The starting design was an 89-residue helical minibinder directed at a DUF1194 domain-containing protein from Roseovarius. Every structure and binding outcome described here was computed rather than measured.

Target sequence: MRARAAVLACAALWPGLGQAECRQALALGMDVSGSVDATEYRLQTDGLAAALLAPDVQEAFLAVPESPVRLMIFEWSGVRDQRLLLDWTEIDRAARLAEVAARLRATRKAKGDDPTTAISAAILYGVAALNRQAGCFRRTLDISGDGPANIGLHPRDLNDADLGDVTVNGLVIGPQSRSNTSKNLHNVKSLEGYYRAFILQGPGAFAEVAEDHADFAAAMRRKLIRELQLPNLSRLVPPQPAGLRLPQGVSHLP

Starting design: MSEEEREAFREAFRIARRELENLPPPLKKKIERLLDLLEKFIEEEGFDEDATFDEVKEKFSKKFGVTFQRRFFRQVLMTVVAIKYEAMR

Predicted structure:
């Protein structure tokens, strides 16, 4: 009995085994529903590849290679239509990001007609994948899309037990801008409001906006920079751009 | 640097270290190392509110003979600075 208690105490001296070295698991879900044509598909996949190769995004991924980010990428449309583009990959060096970018540039839209947008099914698929990464300190799901759910369980009906402690962020894609600028701004604001009301989940959850699919790469770059901030430090200081200079408002007059 | 400002920085470093609880061990270790060096840097060199970030990072790197990734350094430094200003309110 006493010798076995000593063995258990030695095993308890490895607290790092229950605390995975991974600082963040990030699952990226890209909307490929019927509203996404072949050109828009290329803008999303090539845009994500370009965002992953951006120097500031690479800095965010590689800030602490000793406690890496794990990345998974999938595309989604109907209730049963989720396709893995990249299985869980540990991003511990720049060459990994180059390999992922090359894979994204080679990916083609799946054949078949899928006119539907099943956001809740995509969320549950991503959460299931993130649950297999329970040893990561933070677990984050990104959902990008250009429209509200139109089939399956409504996102408002997902509950805390379905999502656990996963943070859900959004990237809202507006309609193509050349058609009508005023109507485009109204539609994007409406979709952003939908995401805030029904999609975003968890502390610090946010939505980024791409004005249209041509803006996807820039919006994804901004989103990745924000969501890859170091854990716990972001609680004290919001994300800030380059430069040390303190904003006038931060110094607050005594 | 005034003694009041020095005390505010000491408090800021104590608070920042407390926030590292439960982080993955390699991440915690890297942040603690930078906090230790930043505390020594500010105690010995003071803090110049008018300096640019790159000026501060260059002086830091020269003083200790080490280089941290720019984004990582900025996030840690700006966290300590923000806490320090809260402490002086």
């Amino acid at each position: 009995m006493r010798a076995r208690a000593a063995v258990l105490a030695c095993a308890a001296l490895w607290p790092g085994l229950g605390q995975a070295e991974c600082r963040q698991a990030l699952a990226l879900g890209m909307d490929v529903s019927g509203s996404v044509d072949a050109t828009e598909y290329r803008l999303q996949t090539d845009g994500l590849a370009a965002a992953l190769l951006a120097p500031d995004v690479q800095e965010a991924f590689l800030a602490v290679p000793e406690s890496p980010v794990r990345l998974m990428i999938f595309e989604w449309s109907g209730v049963r239509d989720q396709r893995l583009l990249l299985d869980w990959t540990e991003i511990d060096r720049a060459a990994r990001l180059a390999e992922v970018a090359a894979r994204l540039r080679a990916t083609r839209k799946a054949k078949g007609d899928d006119p539907t947008t099943a956001i809740s099914a995509a969320i549950l698929y991503g959460v299931a994948a993130l649950n297999r990464q329970a040893g990561c300190f933070r677990r984050t799901l990104d959902i990008s899309g250009d429209g509200p759910a139109n089939i399956g369980l409504h996102p408002r009906d997902l509950n805390d037990a379905d999502l656990g402690d996963v943070t859900v962020n959004g990237l809202v894609i507006g309609p193509q801008s050349r058609s009508n600028t005023s109507k485009n701004l109204h539609n994007v604001k409406s979709l952003e409001g939908y995401y805030r009301a029904f999609i975003l989940q968890g502390p610090g959850a946010f939505a980024e906006v791409a004005e249209d699919h041509a803006d996807f790469a820039a919006a994804m770059r901004r989103k990745l920079i924000r969501e890859l901030q170091l854990p716990n430090l972001s609680r004290l200081v919001p994300p800030q751009p380059a430069g040390l200079r303190l904003p006038q408002g931060v110094s607050h007059l005594p | 640097m005034s003694e009041e400002e020095r005390e505010a920085f000491r408090e800021a470093f104590r608070i920042a270290r407390r926030e590292l609880e439960n982080l993955p061990p390699p991440l915690k270790k890297k942040i603690e190392r930078l906090l230790d060096l930043l505390e020594k840097f500010i105690e010995e060199e003071g803090f110049d509110e008018d300096a640019t970030f790159d000026e501060v990072k260059e002086k830091f790197s020269k003083k200790f003979g080490v280089t941290f990734q720019r984004r990582f350094f900025r996030q840690v430094l700006m966290t300590v600075v923000a806490i320090k200003y809260e402490a002086m309110r």

On one side of the interface, binder L23 and P24, in a loop, and L27, in helix 2, covered a patch including target R23, V64, F137 and P231. Salt bridges flanked them, from binder E19 to target R235 and from binder K30 to target E66. On the other side, binder Q69 and R71 met the helix carrying target E59, and helix 4 continued through F72, Q75, T79 and I83 along target L230, L233 and L236. Each variant was compared with the baseline, the best design up to that point.

## Variant 1: L27F

With L27F, predicted binding was much weaker. The leucine had nestled among target R23, V64 and P231, whereas the variant could not be placed reliably on the target. An aromatic ring may be too bulky for that space. L27 stayed.

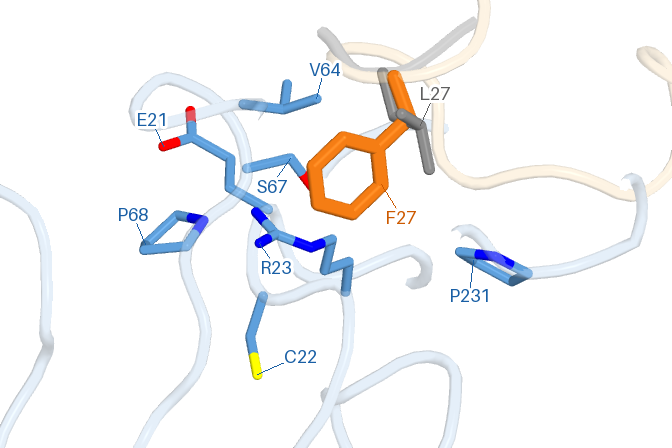
L27F laid onto the baseline pose near target R23, V64 and P231, with the old side chain gray, the new one orange and target residues blue. These views use one predicted model apiece and draw its polar contacts as dashes; only those that persist from model to model count as bonds in the text.

## Variant 2: V76P

V76P was expected to reduce affinity sharply and was dropped. The valine only grazed target L233, yet the variant had no dependable binding pose. Proline lacks the backbone NH that a helix needs, so it probably distorted helix 4 and its neighboring contacts.

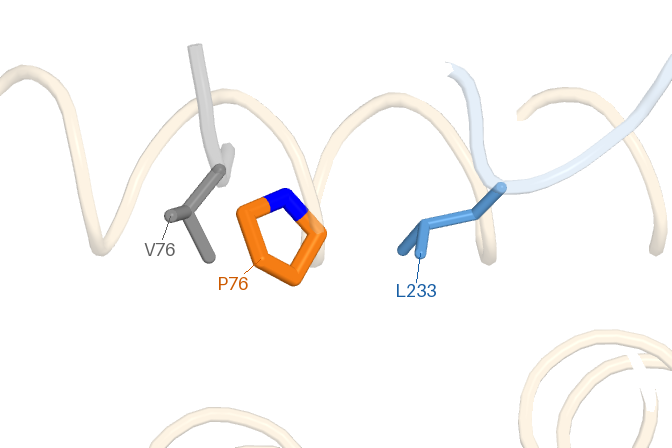
V76P beside target L233.

## Variant 3: K30N

K30N made a far poorer predicted binder. From helix 2, the lysine had lain against target V64, hydrogen-bonded to the backbone of target A63 and paired with target E66. The variant's placement was uncertain, but a short, neutral asparagine presumably could not do the same work. K30 was retained.

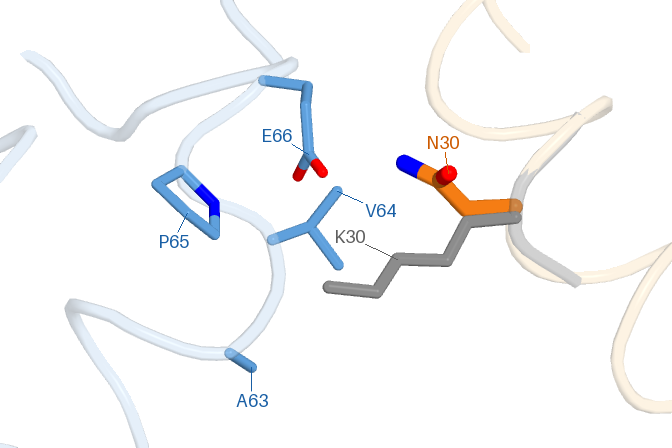
K30N overlaid on the baseline pose, with target A63, V64 and E66.

## Variant 4: L27Y

L27Y was predicted to diminish binding greatly and was set aside. As with phenylalanine, no convincing pose replaced the leucine's fit against target R23, V64 and P231, again suggesting too little room for a ring.

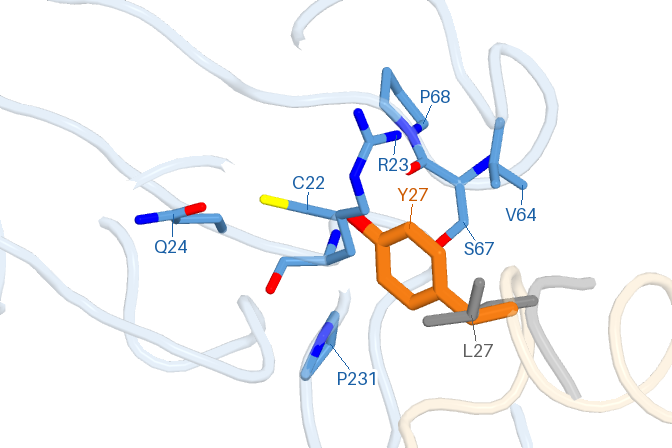
L27Y superimposed on the baseline pose among target R23, V64 and P231.

## Variant 5: L23R

Predicted binding fell steeply with L23R, so the leucine remained. It had rested on target F137, P231 and N232, and the arginine variant had no well-defined position. The aromatic and proline rings likely favor a nonpolar partner over one that is costly to remove from water.

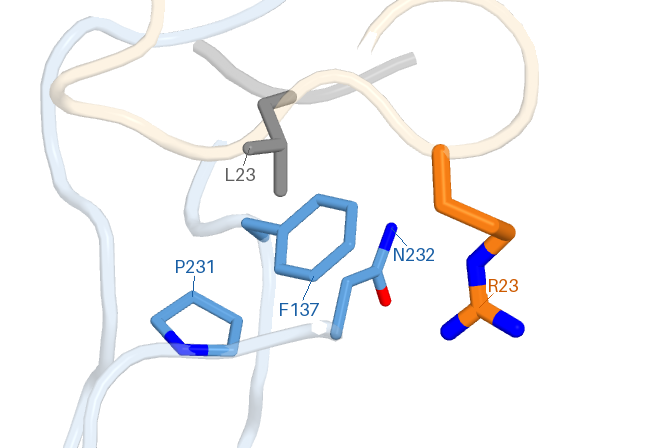
L23R laid onto the baseline pose beside target F137, P231 and N232.

## Variant 6: Q75N

Q75N left predicted binding much weaker and was not kept. The helix 4 glutamine had both touched target L230 and hydrogen-bonded to its backbone. Asparagine carries the same amide on a shorter chain and may have fallen short, though there was no reliable pose to confirm this.

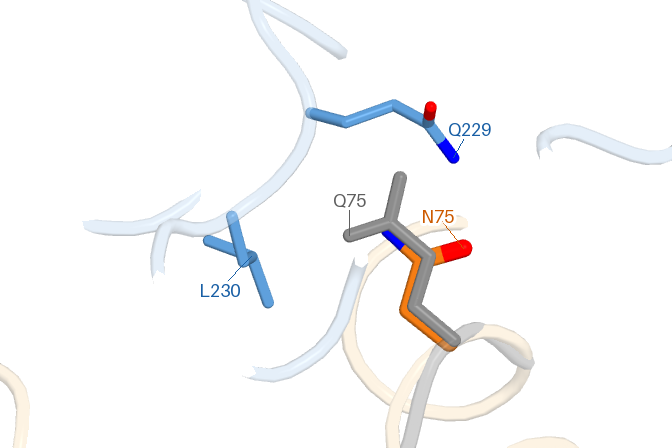
Q75N overlaid on the baseline pose, with target Q229 and L230.

## Variant 7: I31F

I31F gave a poorer predicted binder and was discarded. The helix 2 isoleucine had made only glancing contact with target L233, and the variant's pose was uncertain. That contact explains little, though the larger ring may have crowded its neighbors.

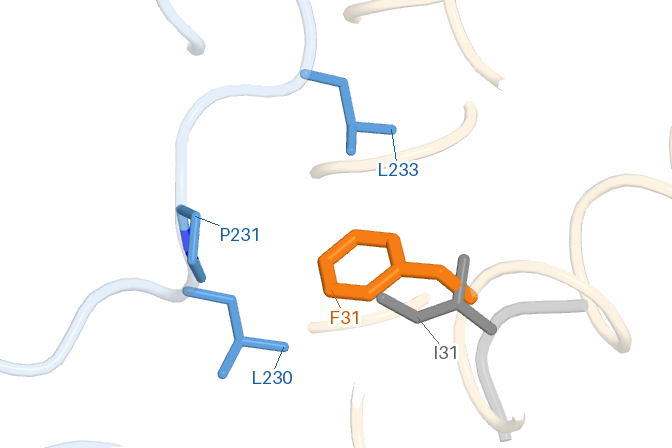
I31F near target L230, P231 and L233.

## Variant 8: K30W

K30W was expected to reduce affinity severely, leaving the starting design as the baseline. No trustworthy pose emerged. Tryptophan offers ample nonpolar surface but, like asparagine, cannot form a salt bridge with target E66. Together, these substitutions suggest that lysine's charge and flexible reach both mattered.

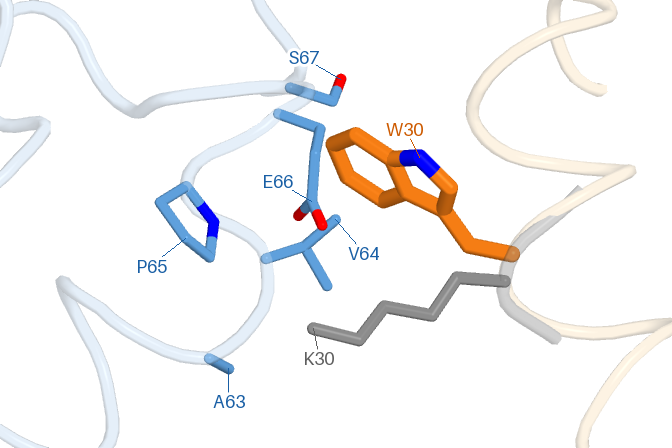
K30W superimposed on the baseline pose near target A63, V64 and E66.

## Variant 9: I83L

I83L improved predicted binding and became the baseline. Both side chains, late in helix 4, lay against target L236, so the contacts do not explain the gain. Leucine's different branching or its greater preference for helices may have helped.

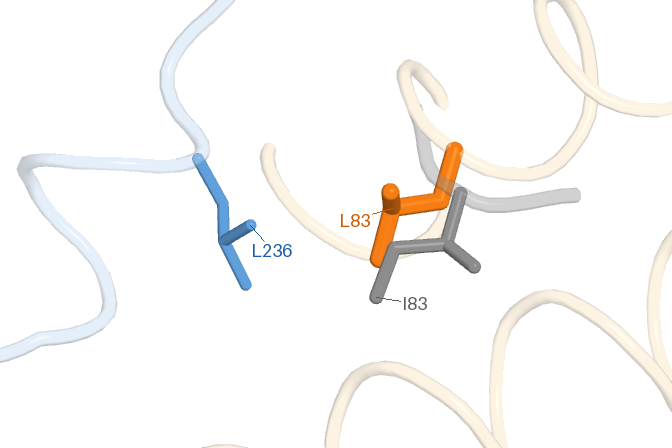
I83L beside target L236.

## Variant 10: Q69N

Q69N was predicted to boost binding and was carried forward with I83L. In the loop before helix 4, asparagine preserved the hydrogen bond to the backbone of target E59 and the packing against target A63. It gave up packing on target E59 but added a hydrogen bond to the backbone of target L62, while binder F72 gained contact with target A63. The shorter amide seems to have suited the end of this target helix.

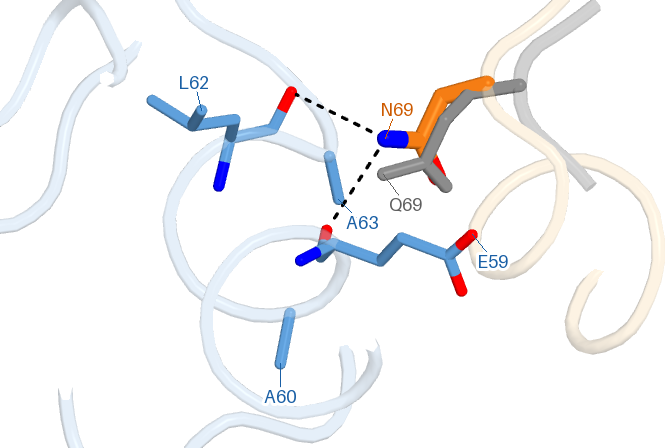
Q69N with target E59, A60, L62 and A63.

## Variant 11: F47Q

Predicted binding was reduced by F47Q, and the phenylalanine stayed. Neither residue at this loop position touched the target consistently in this comparison. However, the binder shifted, losing the salt bridge from its E19 to target R235 and the contacts of its N22 with target F137 and N232. The effect was probably indirect, perhaps through the binder's own packing.

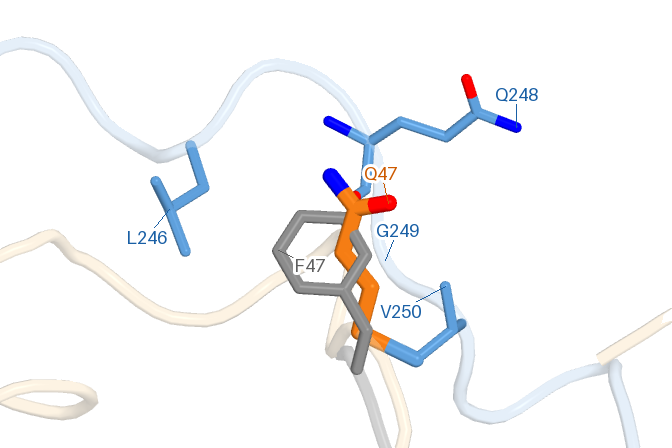
F47Q near target L246, Q248, G249 and V250.

## Variant 12: E19Q

E19Q weakened predicted binding and was not adopted. This helix 1 position kept its backbone hydrogen bond to target N232, but the neutral amide lost the salt bridge with target R235. The binder also moved, gaining contacts at target L244, R245 and P247 while its N22 left target F137 and N232. The charge pair may have helped hold this edge in place.

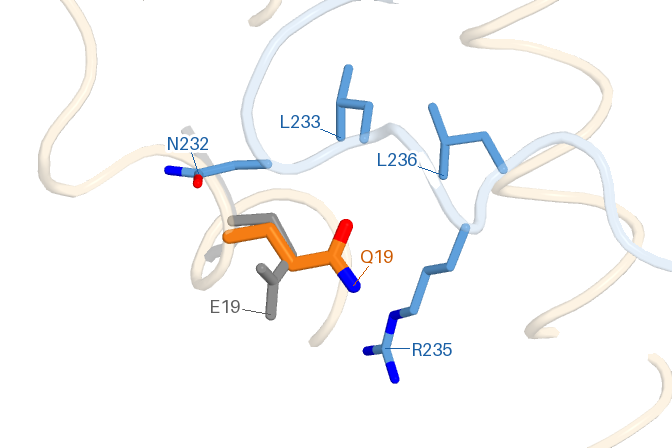
E19Q with target N232, L233, R235 and L236.

## Variant 13: L27V

L27V produced a much poorer predicted binder and was rejected. In the baseline, leucine touched target V64 and P231; valine touched target R23 and V64 in an altered pose. Despite new contacts at target R245, hydrogen bonds from binder N22 to target N232 and binder R71 to target I225 disappeared. Given the aromatic results, this site appears to need leucine's particular size and shape.

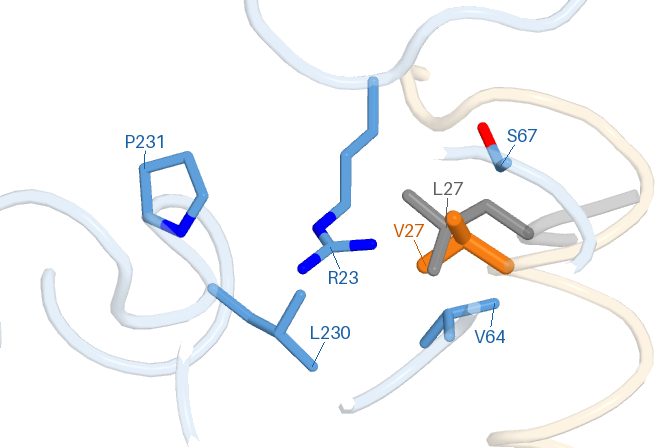
L27V among target R23, V64 and P231.

## Variant 14: Y85R

Predicted binding was essentially unchanged by Y85R, which was not carried forward. Near the end of helix 4, tyrosine had no persistent target contact, and arginine merely brushed target P241, A242 and G243, apparently too lightly to matter.

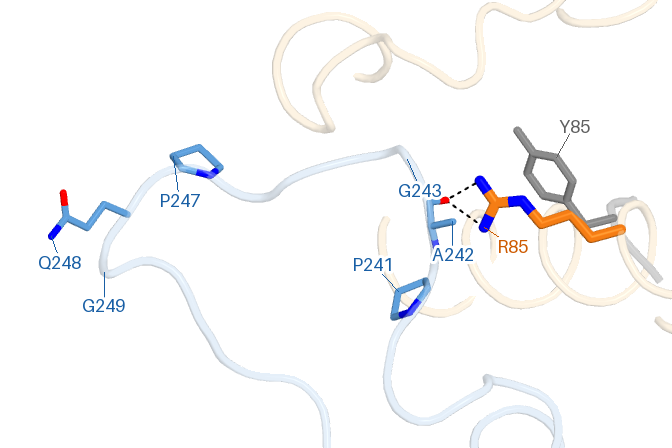
Y85R near target P241, A242 and G243.

## Variant 15: R71F

R71F was expected to enhance affinity greatly and joined the baseline. Phenylalanine maintained the packing from helix 4 against target E59 and A60 and extended it to target L228 and Q229, while binder R70 came against target E59. The arginine's hydrogen bond to the backbone of target I225 was lost, as was that from binder N69 to target L62. Seating a nonpolar ring between the target helices plausibly outweighed both losses.

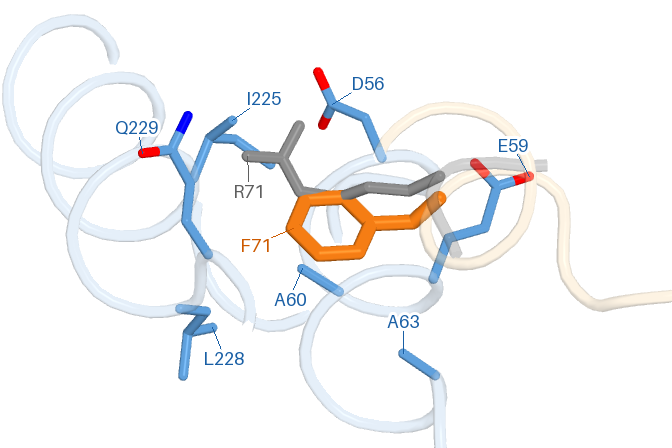
R71F with target E59, A60, I225, L228 and Q229.

## Variant 16: L23N

With L23N, predicted binding was far weaker, and leucine was retained. Asparagine only skimmed target F137, P231 and N232, where leucine had packed, and binder E19 and N22 lost their hydrogen bonds to target N232. As with arginine, a polar side chain seemed a poor match for this patch.

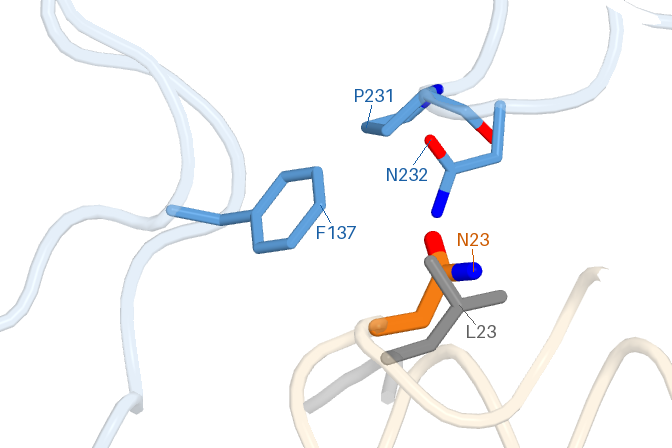
L23N beside target F137, P231 and N232.

## Variant 17: E55A

E55A left predicted binding about the same, so the baseline stood. Neither glutamate nor alanine at this helix 3 position engaged the target steadily, consistent with a site outside the interface.

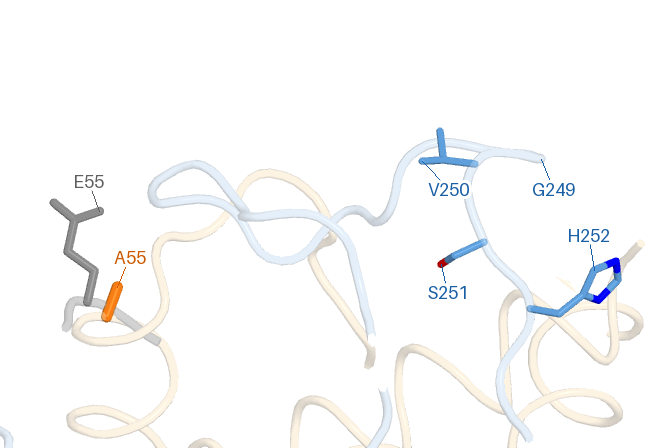
E55A with target G249, V250, S251 and H252.

## The resulting design and the target's preferences

The best design combined I83L, Q69N and R71F. Its predicted binding was much stronger than that of the start, and its interface was modelled with confidence.

Final design: MSEEEREAFREAFRIARRELENLPPPLKKKIERLLDLLEKFIEEEGFDEDATFDEVKEKFSKKFGVTFNRFFFRQVLMTVVALKYEAMR

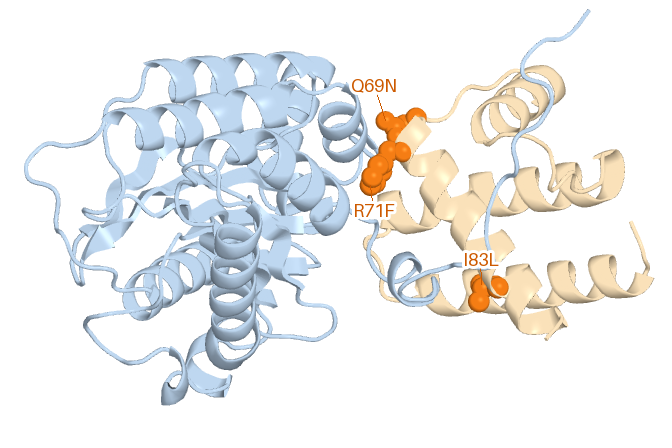
The whole final complex, with the target pale blue, the binder pale orange and the side chains that differ from the start as orange spheres.

The predictions favor a binder that covers the target's nonpolar patches with closely fitted side chains. Leucine suited binder position 23, against target F137 and P231, and position 27, against target V64 and P231. On helix 4, phenylalanine at 71 gave the largest predicted gain, reaching target L228 and Q229, and leucine at 83 was preferred against target L236. Binder F72 and T79 also lined this interface but were never varied.

Around that packing, the predictions favor polar groups of specific charge and length: binder E19 for target R235, binder K30 for target E66, and binder N69 and Q75 for the target backbone at E59 and L230, respectively. The same shortening from glutamine to asparagine helped at 69 and hurt badly at 75, so reach has to be judged site by site.

They argue against polar residues at binder position 23, aromatic rings or valine at 27, removing the charge at 19 or 30, phenylalanine at 31, glutamine at 47 and proline within helix 4. The substitutions at 55 and 85 made little difference, but those at 31, 47 and 76 showed that a residue with little direct target contact can still matter to predicted binding.